Interviewer: A phenylalanine on a helix of the target, an archaeal DUF424 family protein, meets both helices of a 66-residue minibinder.

The target is: MKFYFKIHKTQYGNLIAICDKNLMGVELTGKDINFKVNSRFYGEEEIDESVINKLDNCNDGNILGNNIVDLFLKLGIVEKKSITKIGEQKHAQFSILK

The starting binder is: SNADLLGVLHLLGSSFVRNMQQVREEAEEKGELTEEDREDIRRRVRQYTRIFISAIEIVRDFIAQN

Backbone model:
């Protein structure tokens, strides 16, 4: 599986944004929102499942897509309670406790 | 573009509202909350709030760069 990612520097440390590769540039239509997936937030750099190794230097994350959300849910990084939907795609936000 | 960045804010704002609604609905369905339940709620609220503030900061910085 392939993803895009970007690490953002914030006052709370680093926030990693990850999306499924196939979603880049796609407009997702939900009940309350239309959202065009963009590289300014989710990045231009590709990665595979080794993206989990990027979390060591991050405090928070934002992930978009059924593949990345399902992976992080399976690994216990994301709580099921934090998962939302935009159309058919899962979206989740999480913190990394160290 | 600024339209893309405002879209990100809208995404994260909508997710924040939905997550907070989920916390409220779960608490209402359970009724009486234990101290463990209350600590879990506080943790989730802090988490969602921090991530939303970080998202606003990121968009602000993108706008300031241009």
């Amino acid at each position: 599986m392939k993803f895009y990612f970007k690490i953002h520097k914030t006052q709370y440390g680093n926030l990693i944004a990850i999306c499924d590769k196939n979603l880049m540039g796609v407009e997702l239509t939900g009940k309350d929102i239309n959202f065009k997936v963009n590289s300014r937030f989710y990045g231009e750099e590709e990665i595979d499942e080794s993206v989990i190794n990027k979390l060591d230097n991050c405090n928070d994350g934002n992930i978009l897509g059924n593949n990345i959300v399902d992976l992080f849910l399976k690994l216990g990084i994301v709580e099921k309670k934090s998962i939302t939907k935009i159309g058919e795609q899962k979206h989740a936000q999480f913190s990394i406790l160290k | 573009s600024n339209a893309d960045l405002l879209g990100v804010l809208h995404l994260l704002g909508s997710s924040f509202v939905r997550n907070m609604q989920q916390v409220r609905e779960e608490a209402e369905e359970k009724g009486e909350l234990t101290e463990e339940d209350r600590e879990d709620i506080r943790r989730r609220v802090r988490q969602y709030t921090r991530i939303f503030i970080s998202a606003i900061e990121i968009v602000r910085d993108f706008i300031a760069q241009n």

What surrounds that phenylalanine?

Designer: It is target F41, touched by binder V8, L12 and I58. The binder's first helix also covers target I33 and F35, while the second runs past target T10, Y12 and D60. Every structure here, and every gain, loss or tie, is a computed estimate rather than a measurement.

Interviewer: Each round is compared with the parent sequence, the best binder so far. How do you rate the mutation D40→E?

Designer: Neutral, the predictions suggest. On the second helix, D40 forms a salt bridge with target K81. The longer glutamate instead lies near the like charge of target E79, at no evident cost. D40 stays.

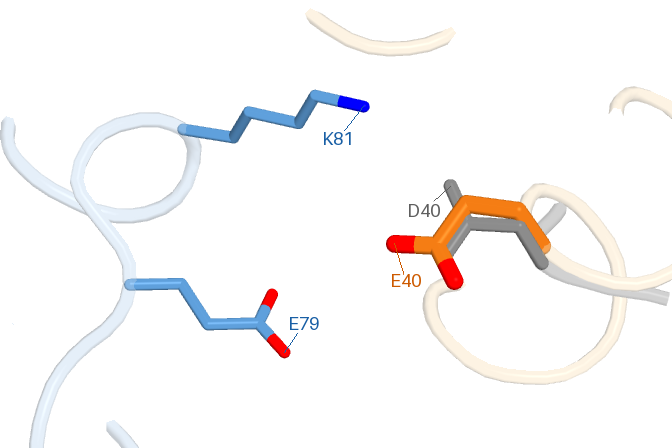
D40→E is shown by target E79 and K81, with the old side chain gray, the new one orange and target residues blue. Dashes in these pictures mark polar contacts in a single prediction; a bond that most other predictions lack is treated as absent in the text.

Interviewer: I need a binder at least as good as the parent sequence. Does S54→R clear that bar?

Designer: Yes, it is predicted to match it. This second-helix serine rests against target T10. Arginine reaches target Y12, G13 and L15 and pairs with D60, but the added contacts bring no advantage, so serine remains.

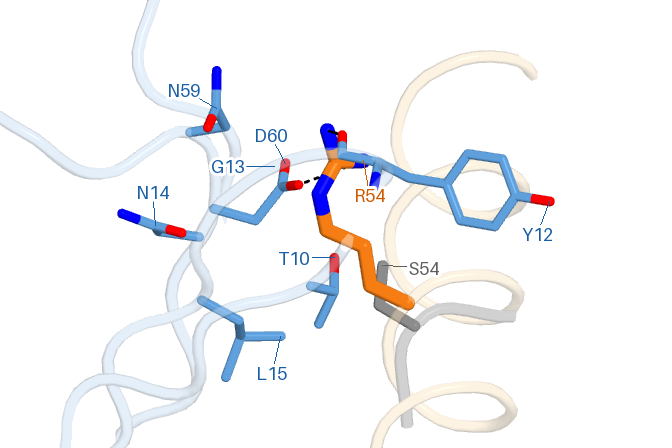
S54→R is shown with target T10, Y12, G13, L15 and D60.

Interviewer: Is binding gained or reduced with Y48→R?

Designer: Reduced, in the prediction. Y48, on the second helix, only grazes target S82, whereas arginine hydrogen-bonds to it. The contacts don't explain the loss, and the mutation is dropped.

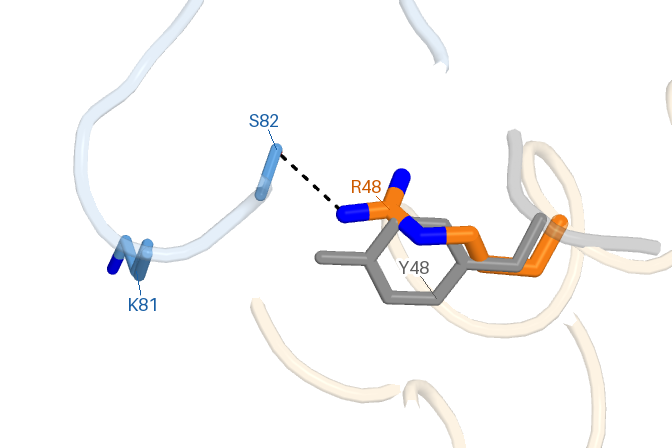
Y48→R appears beside target K81 and S82.

Interviewer: How would you rate F62→L?

Designer: Beneficial, by the computed estimate. Near the end of the second helix, F62 lies against target H8 and R40. With leucine, the backbone there hydrogen-bonds to target R40, as does binder N66. Perhaps the smaller side chain lets that arginine settle against the helix end. L62 joins the parent sequence.

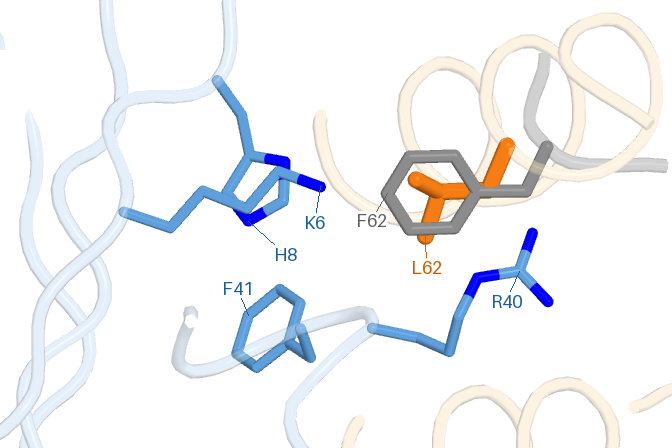
F62→L is shown with target K6, H8, R40 and F41.

Interviewer: Is L12→F at least as good as this new parent sequence?

Designer: Yes, they are predicted to be level. On the first helix, L12 touches target F41, and the larger ring also reaches target N62 and Q93. Binder S15 loses its hydrogen bond to target H91, among other losses that may offset this. The mutation is not adopted in this round.

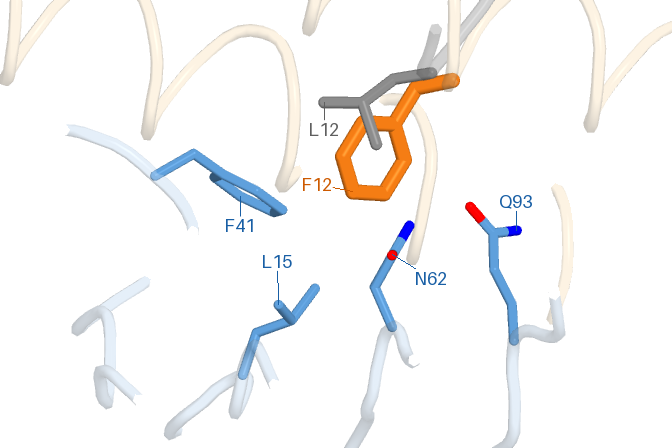
L12→F appears among target L15, F41, N62 and Q93.

Interviewer: Do L11→V and S54→F together gain binding or reduce it?

Designer: They reduce predicted binding greatly. First-helix L11 sits among target I33, F35, Y42 and H91, while valine reaches only F35 and I86. At binder position 54, phenylalanine presses against the target loop around Y12 and against D60. Lost hydrophobic packing or crowding could be responsible, but this round cannot separate them. Both mutations are discarded.

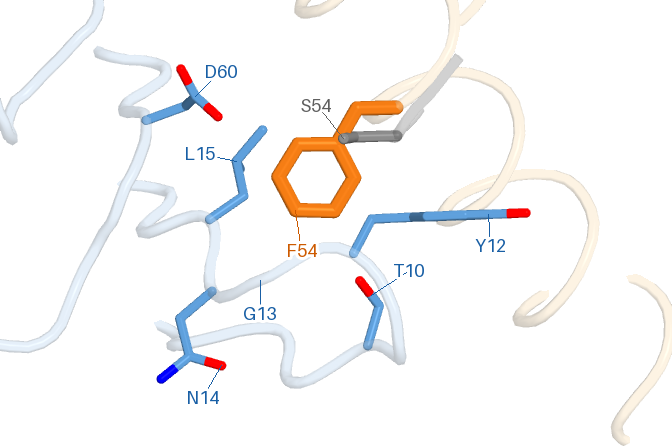
S54→F is shown with target T10, Y12, G13, N14, L15 and D60.

Interviewer: What is your rating of S14→L?

Designer: Most likely neutral, as modelled. The first-helix serine scarcely reaches target I33. Leucine lies against both D32 and I33 in that loop, but the extra coverage is not enough to change the parent sequence.

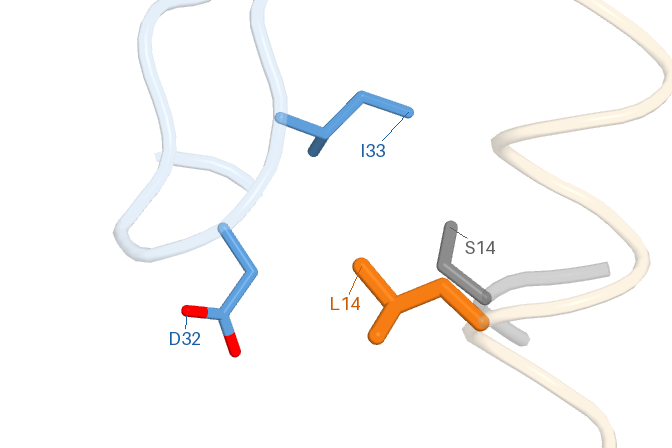
S14→L appears beside target D32 and I33.

Interviewer: Does N19→K meet the standard of the parent sequence?

Designer: No, it is predicted to fall short. N19, on the first helix, brushes target S82, T84 and Q93. Lysine hydrogen-bonds to the S82 backbone, but binder S15 loses its bond to target H91, and binder D40 its salt bridge to target K81. A positive charge near K81 may be unwelcome. N19 stays.

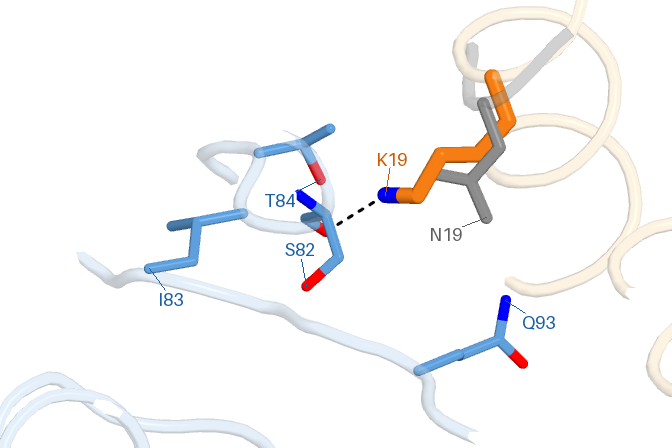
N19→K is shown with target S82, I83, T84 and Q93.

Interviewer: Is binding gained or reduced when S14→L comes with N66→Q?

Designer: Neither; predicted binding is about unchanged. Leucine again covers target D32 and I33. At the binder's tail, glutamine touches target R40 without the hydrogen bond that asparagine makes. The pair is set aside.

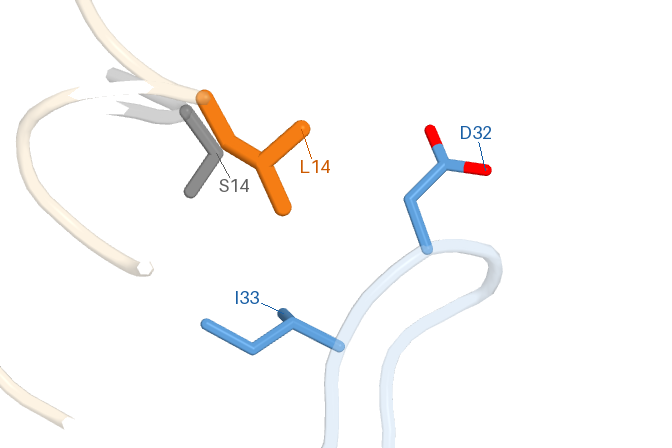
S14→L, from the paired mutations, is shown with target D32 and I33.

Interviewer: Rate E26→Y for me.

Designer: Neutral, according to the prediction. The first-helix glutamate lies against target K81, and tyrosine hardly reaches it. That contact seems to matter little, and E26 remains.

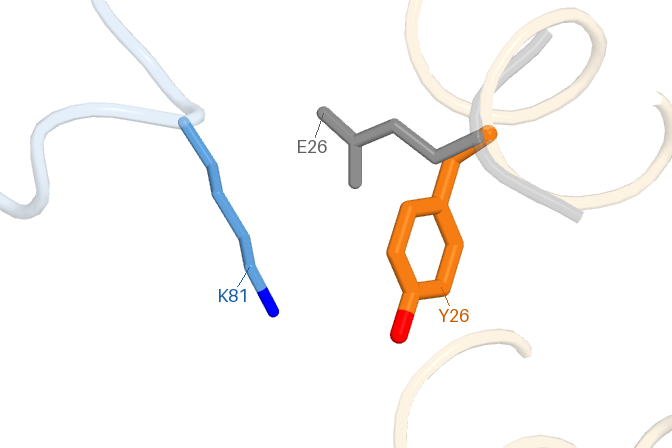
E26→Y appears next to target K81.

Interviewer: Does Y48→D with I51→Q clear the bar?

Designer: No, its computed binding falls short. Aspartate gives up the tyrosine's light contacts. I51, midway along the second helix, nestles against target D60, Q93 and F94, where glutamine hydrogen-bonds to D60 and the F94 backbone. Those bonds may not repay the cost of stripping water from an amide, though either mutation could cause the loss. Neither is kept.

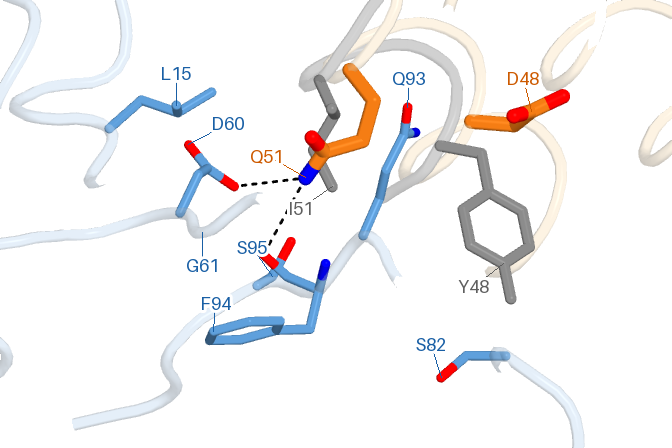
I51→Q and Y48→D are shown with target D60, S82, Q93, F94 and S95.

Interviewer: Does G7→V raise binding or lower it?

Designer: It lowers predicted binding. This first-helix glycine just skims target F35. Valine contacts target I33 and F35, but binder D4 parts from target N38, and binder D40 loses its salt bridge. A side chain branching so near the backbone may fit this helix poorly. Glycine stays.

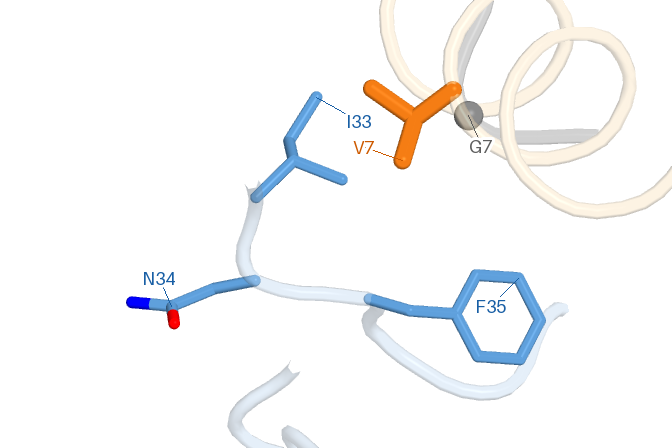
G7→V appears with target I33, N34 and F35.

Interviewer: How does S54→Q rate?

Designer: Harmful, and by a large predicted margin. Where serine simply touches target T10, glutamine hydrogen-bonds to T10 and D60, while binder R50 loses its bond to target S95. Size alone cannot explain it, since arginine is tolerated. Possibly a long side chain here needs a salt bridge to D60 to offset its cost. S54 is retained.

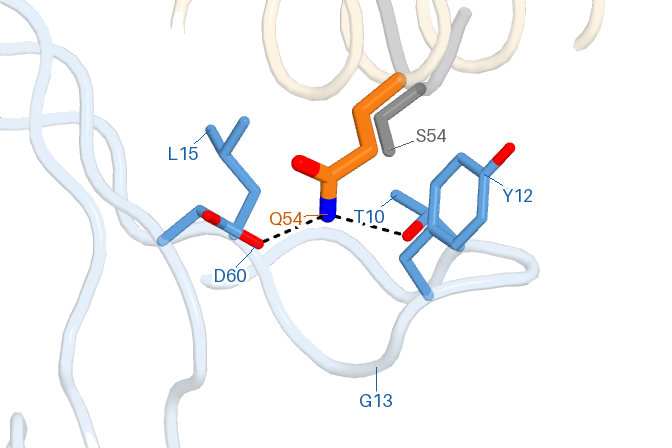
S54→Q is shown with target T10, Y12, G13, L15 and D60.

Interviewer: Is L12→F combined with S14→L at least equal to the parent sequence?

Designer: Yes, and it is predicted to surpass it. F12 extends beyond target F41 to L15, N62 and Q93, while L14 covers target D32 and I33. Each is neutral alone on the same parent sequence, so two small packing gains may be adding up. Both are carried forward.

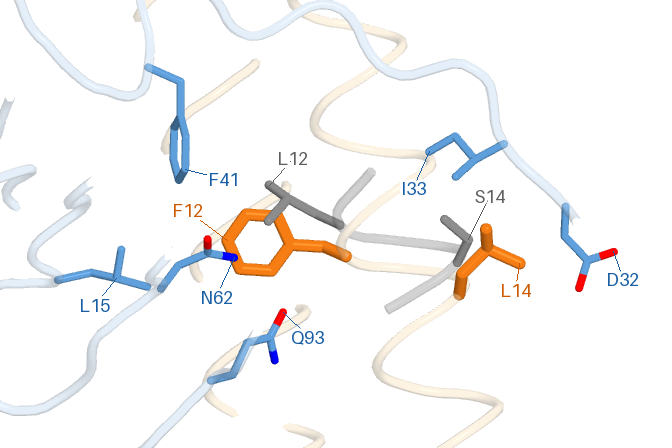
L12→F and S14→L appear with target L15, D32, I33, F41, N62 and Q93.

Interviewer: Is binding gained or reduced with G7→K?

Designer: Neither, as modelled. Lysine lies along target I33 and F35, which glycine only brushes. Binder D4 again leaves target N38, so that loss alone is unlikely to explain the valine result. The parent sequence keeps G7.

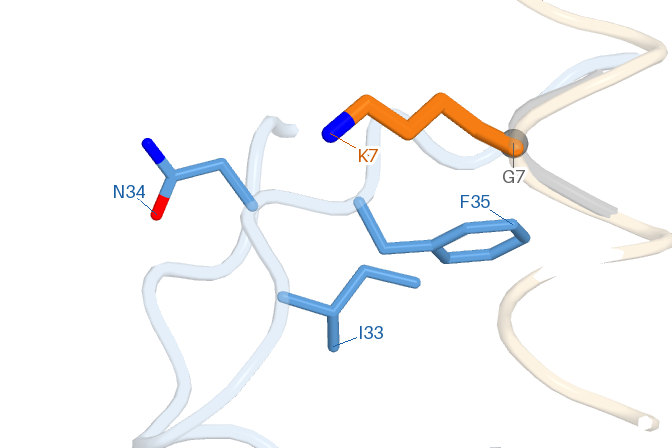
G7→K is shown beside target I33, N34 and F35.

Interviewer: How do you rate L5→N together with L14→A?

Designer: Harmful, the predictions suggest. On the first helix, L5 rests against target R40, and L14 against target D32 and I33. Their replacements make only glancing contact. Lost packing is a plausible cause, though neither mutation can be singled out. Both leucines stay.

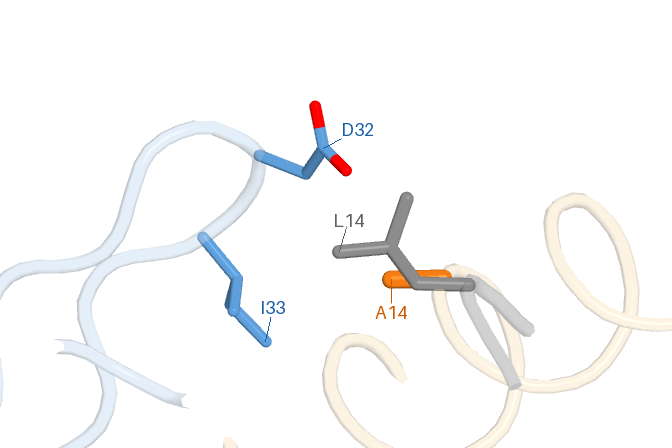
L14→A appears beside target D32 and I33.

Interviewer: Does I53→L reach the bar set by the parent sequence?

Designer: Yes, and its predicted binding exceeds it. Both side chains touch target Y12 from the second helix, but the neighbouring contacts change. Binder Q47 and R50 gain hydrogen bonds to the backbone of target L97, with R50 releasing target S95, and binder R43 meets target K98. Leucine generally suits helices better and may help this one settle against the target's tail. L53 is adopted.

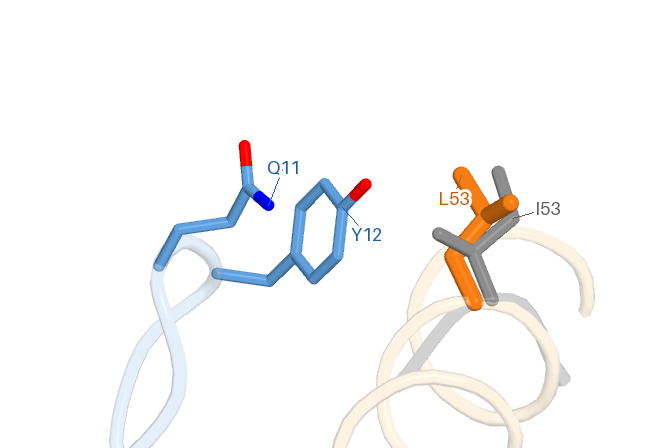
I53→L is shown with target Q11 and Y12.

Interviewer: With G7→N, is binding gained or reduced?

Designer: Neither; it is computed to be about the same. Asparagine turns glycine's light touch into contact with target I33 and a hydrogen bond to the N34 backbone, while binder Q47 and R50 lose their bonds to target L97. Glycine remains.

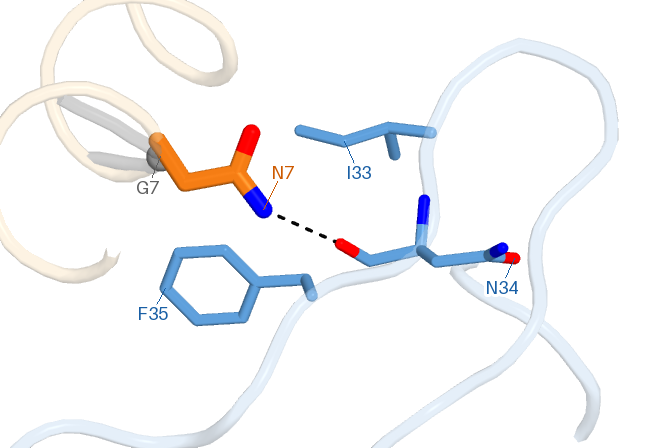
G7→N appears with target I33, N34 and F35.

Interviewer: Which design comes out best overall?

Designer: The one carrying L12→F, S14→L, I53→L and F62→L. It is predicted to bind far better than the start, with a confidently modelled interface.

Its sequence is: SNADLLGVLHLFGLSFVRNMQQVREEAEEKGELTEEDREDIRRRVRQYTRIFLSAIEIVRDLIAQN

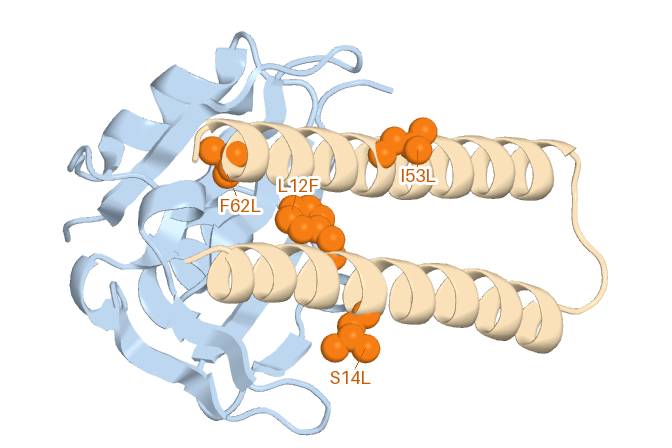
The whole final complex shows the target in pale blue and the binder in pale orange, with side chains that differ from the start as orange spheres.

Interviewer: So what does this target want from a binder?

Designer: The predictions favor a hydrophobic face, with binder V8, L11, F12 and I58 covering the patch around target L15, F35 and F41, and I51 against target D60 and Q93. They favor an aromatic ring at binder position 12 together with leucine at 14, beside target I33. Leucine is also preferred at 53, against target Y12, and at 62, beside target R40. Polar groups line the edges, where binder R50 pairs with target D60, binder E57 bonds to target Q11, and binder N66 bonds to target R40.

Interviewer: And what should a binder avoid?

Designer: The predictions disfavor glutamine at 54 strongly, though serine or arginine serves there. They also disfavor lysine at 19, arginine at 48 and valine at 7, where glycine, lysine and asparagine are tolerated. Shrinking L11 or L14, or making L5 or I51 polar, looks risky, but that evidence comes only from paired mutations. Extra hydrogen bonds alone are a poor guide on this surface, since several mutations add them and still lower predicted binding.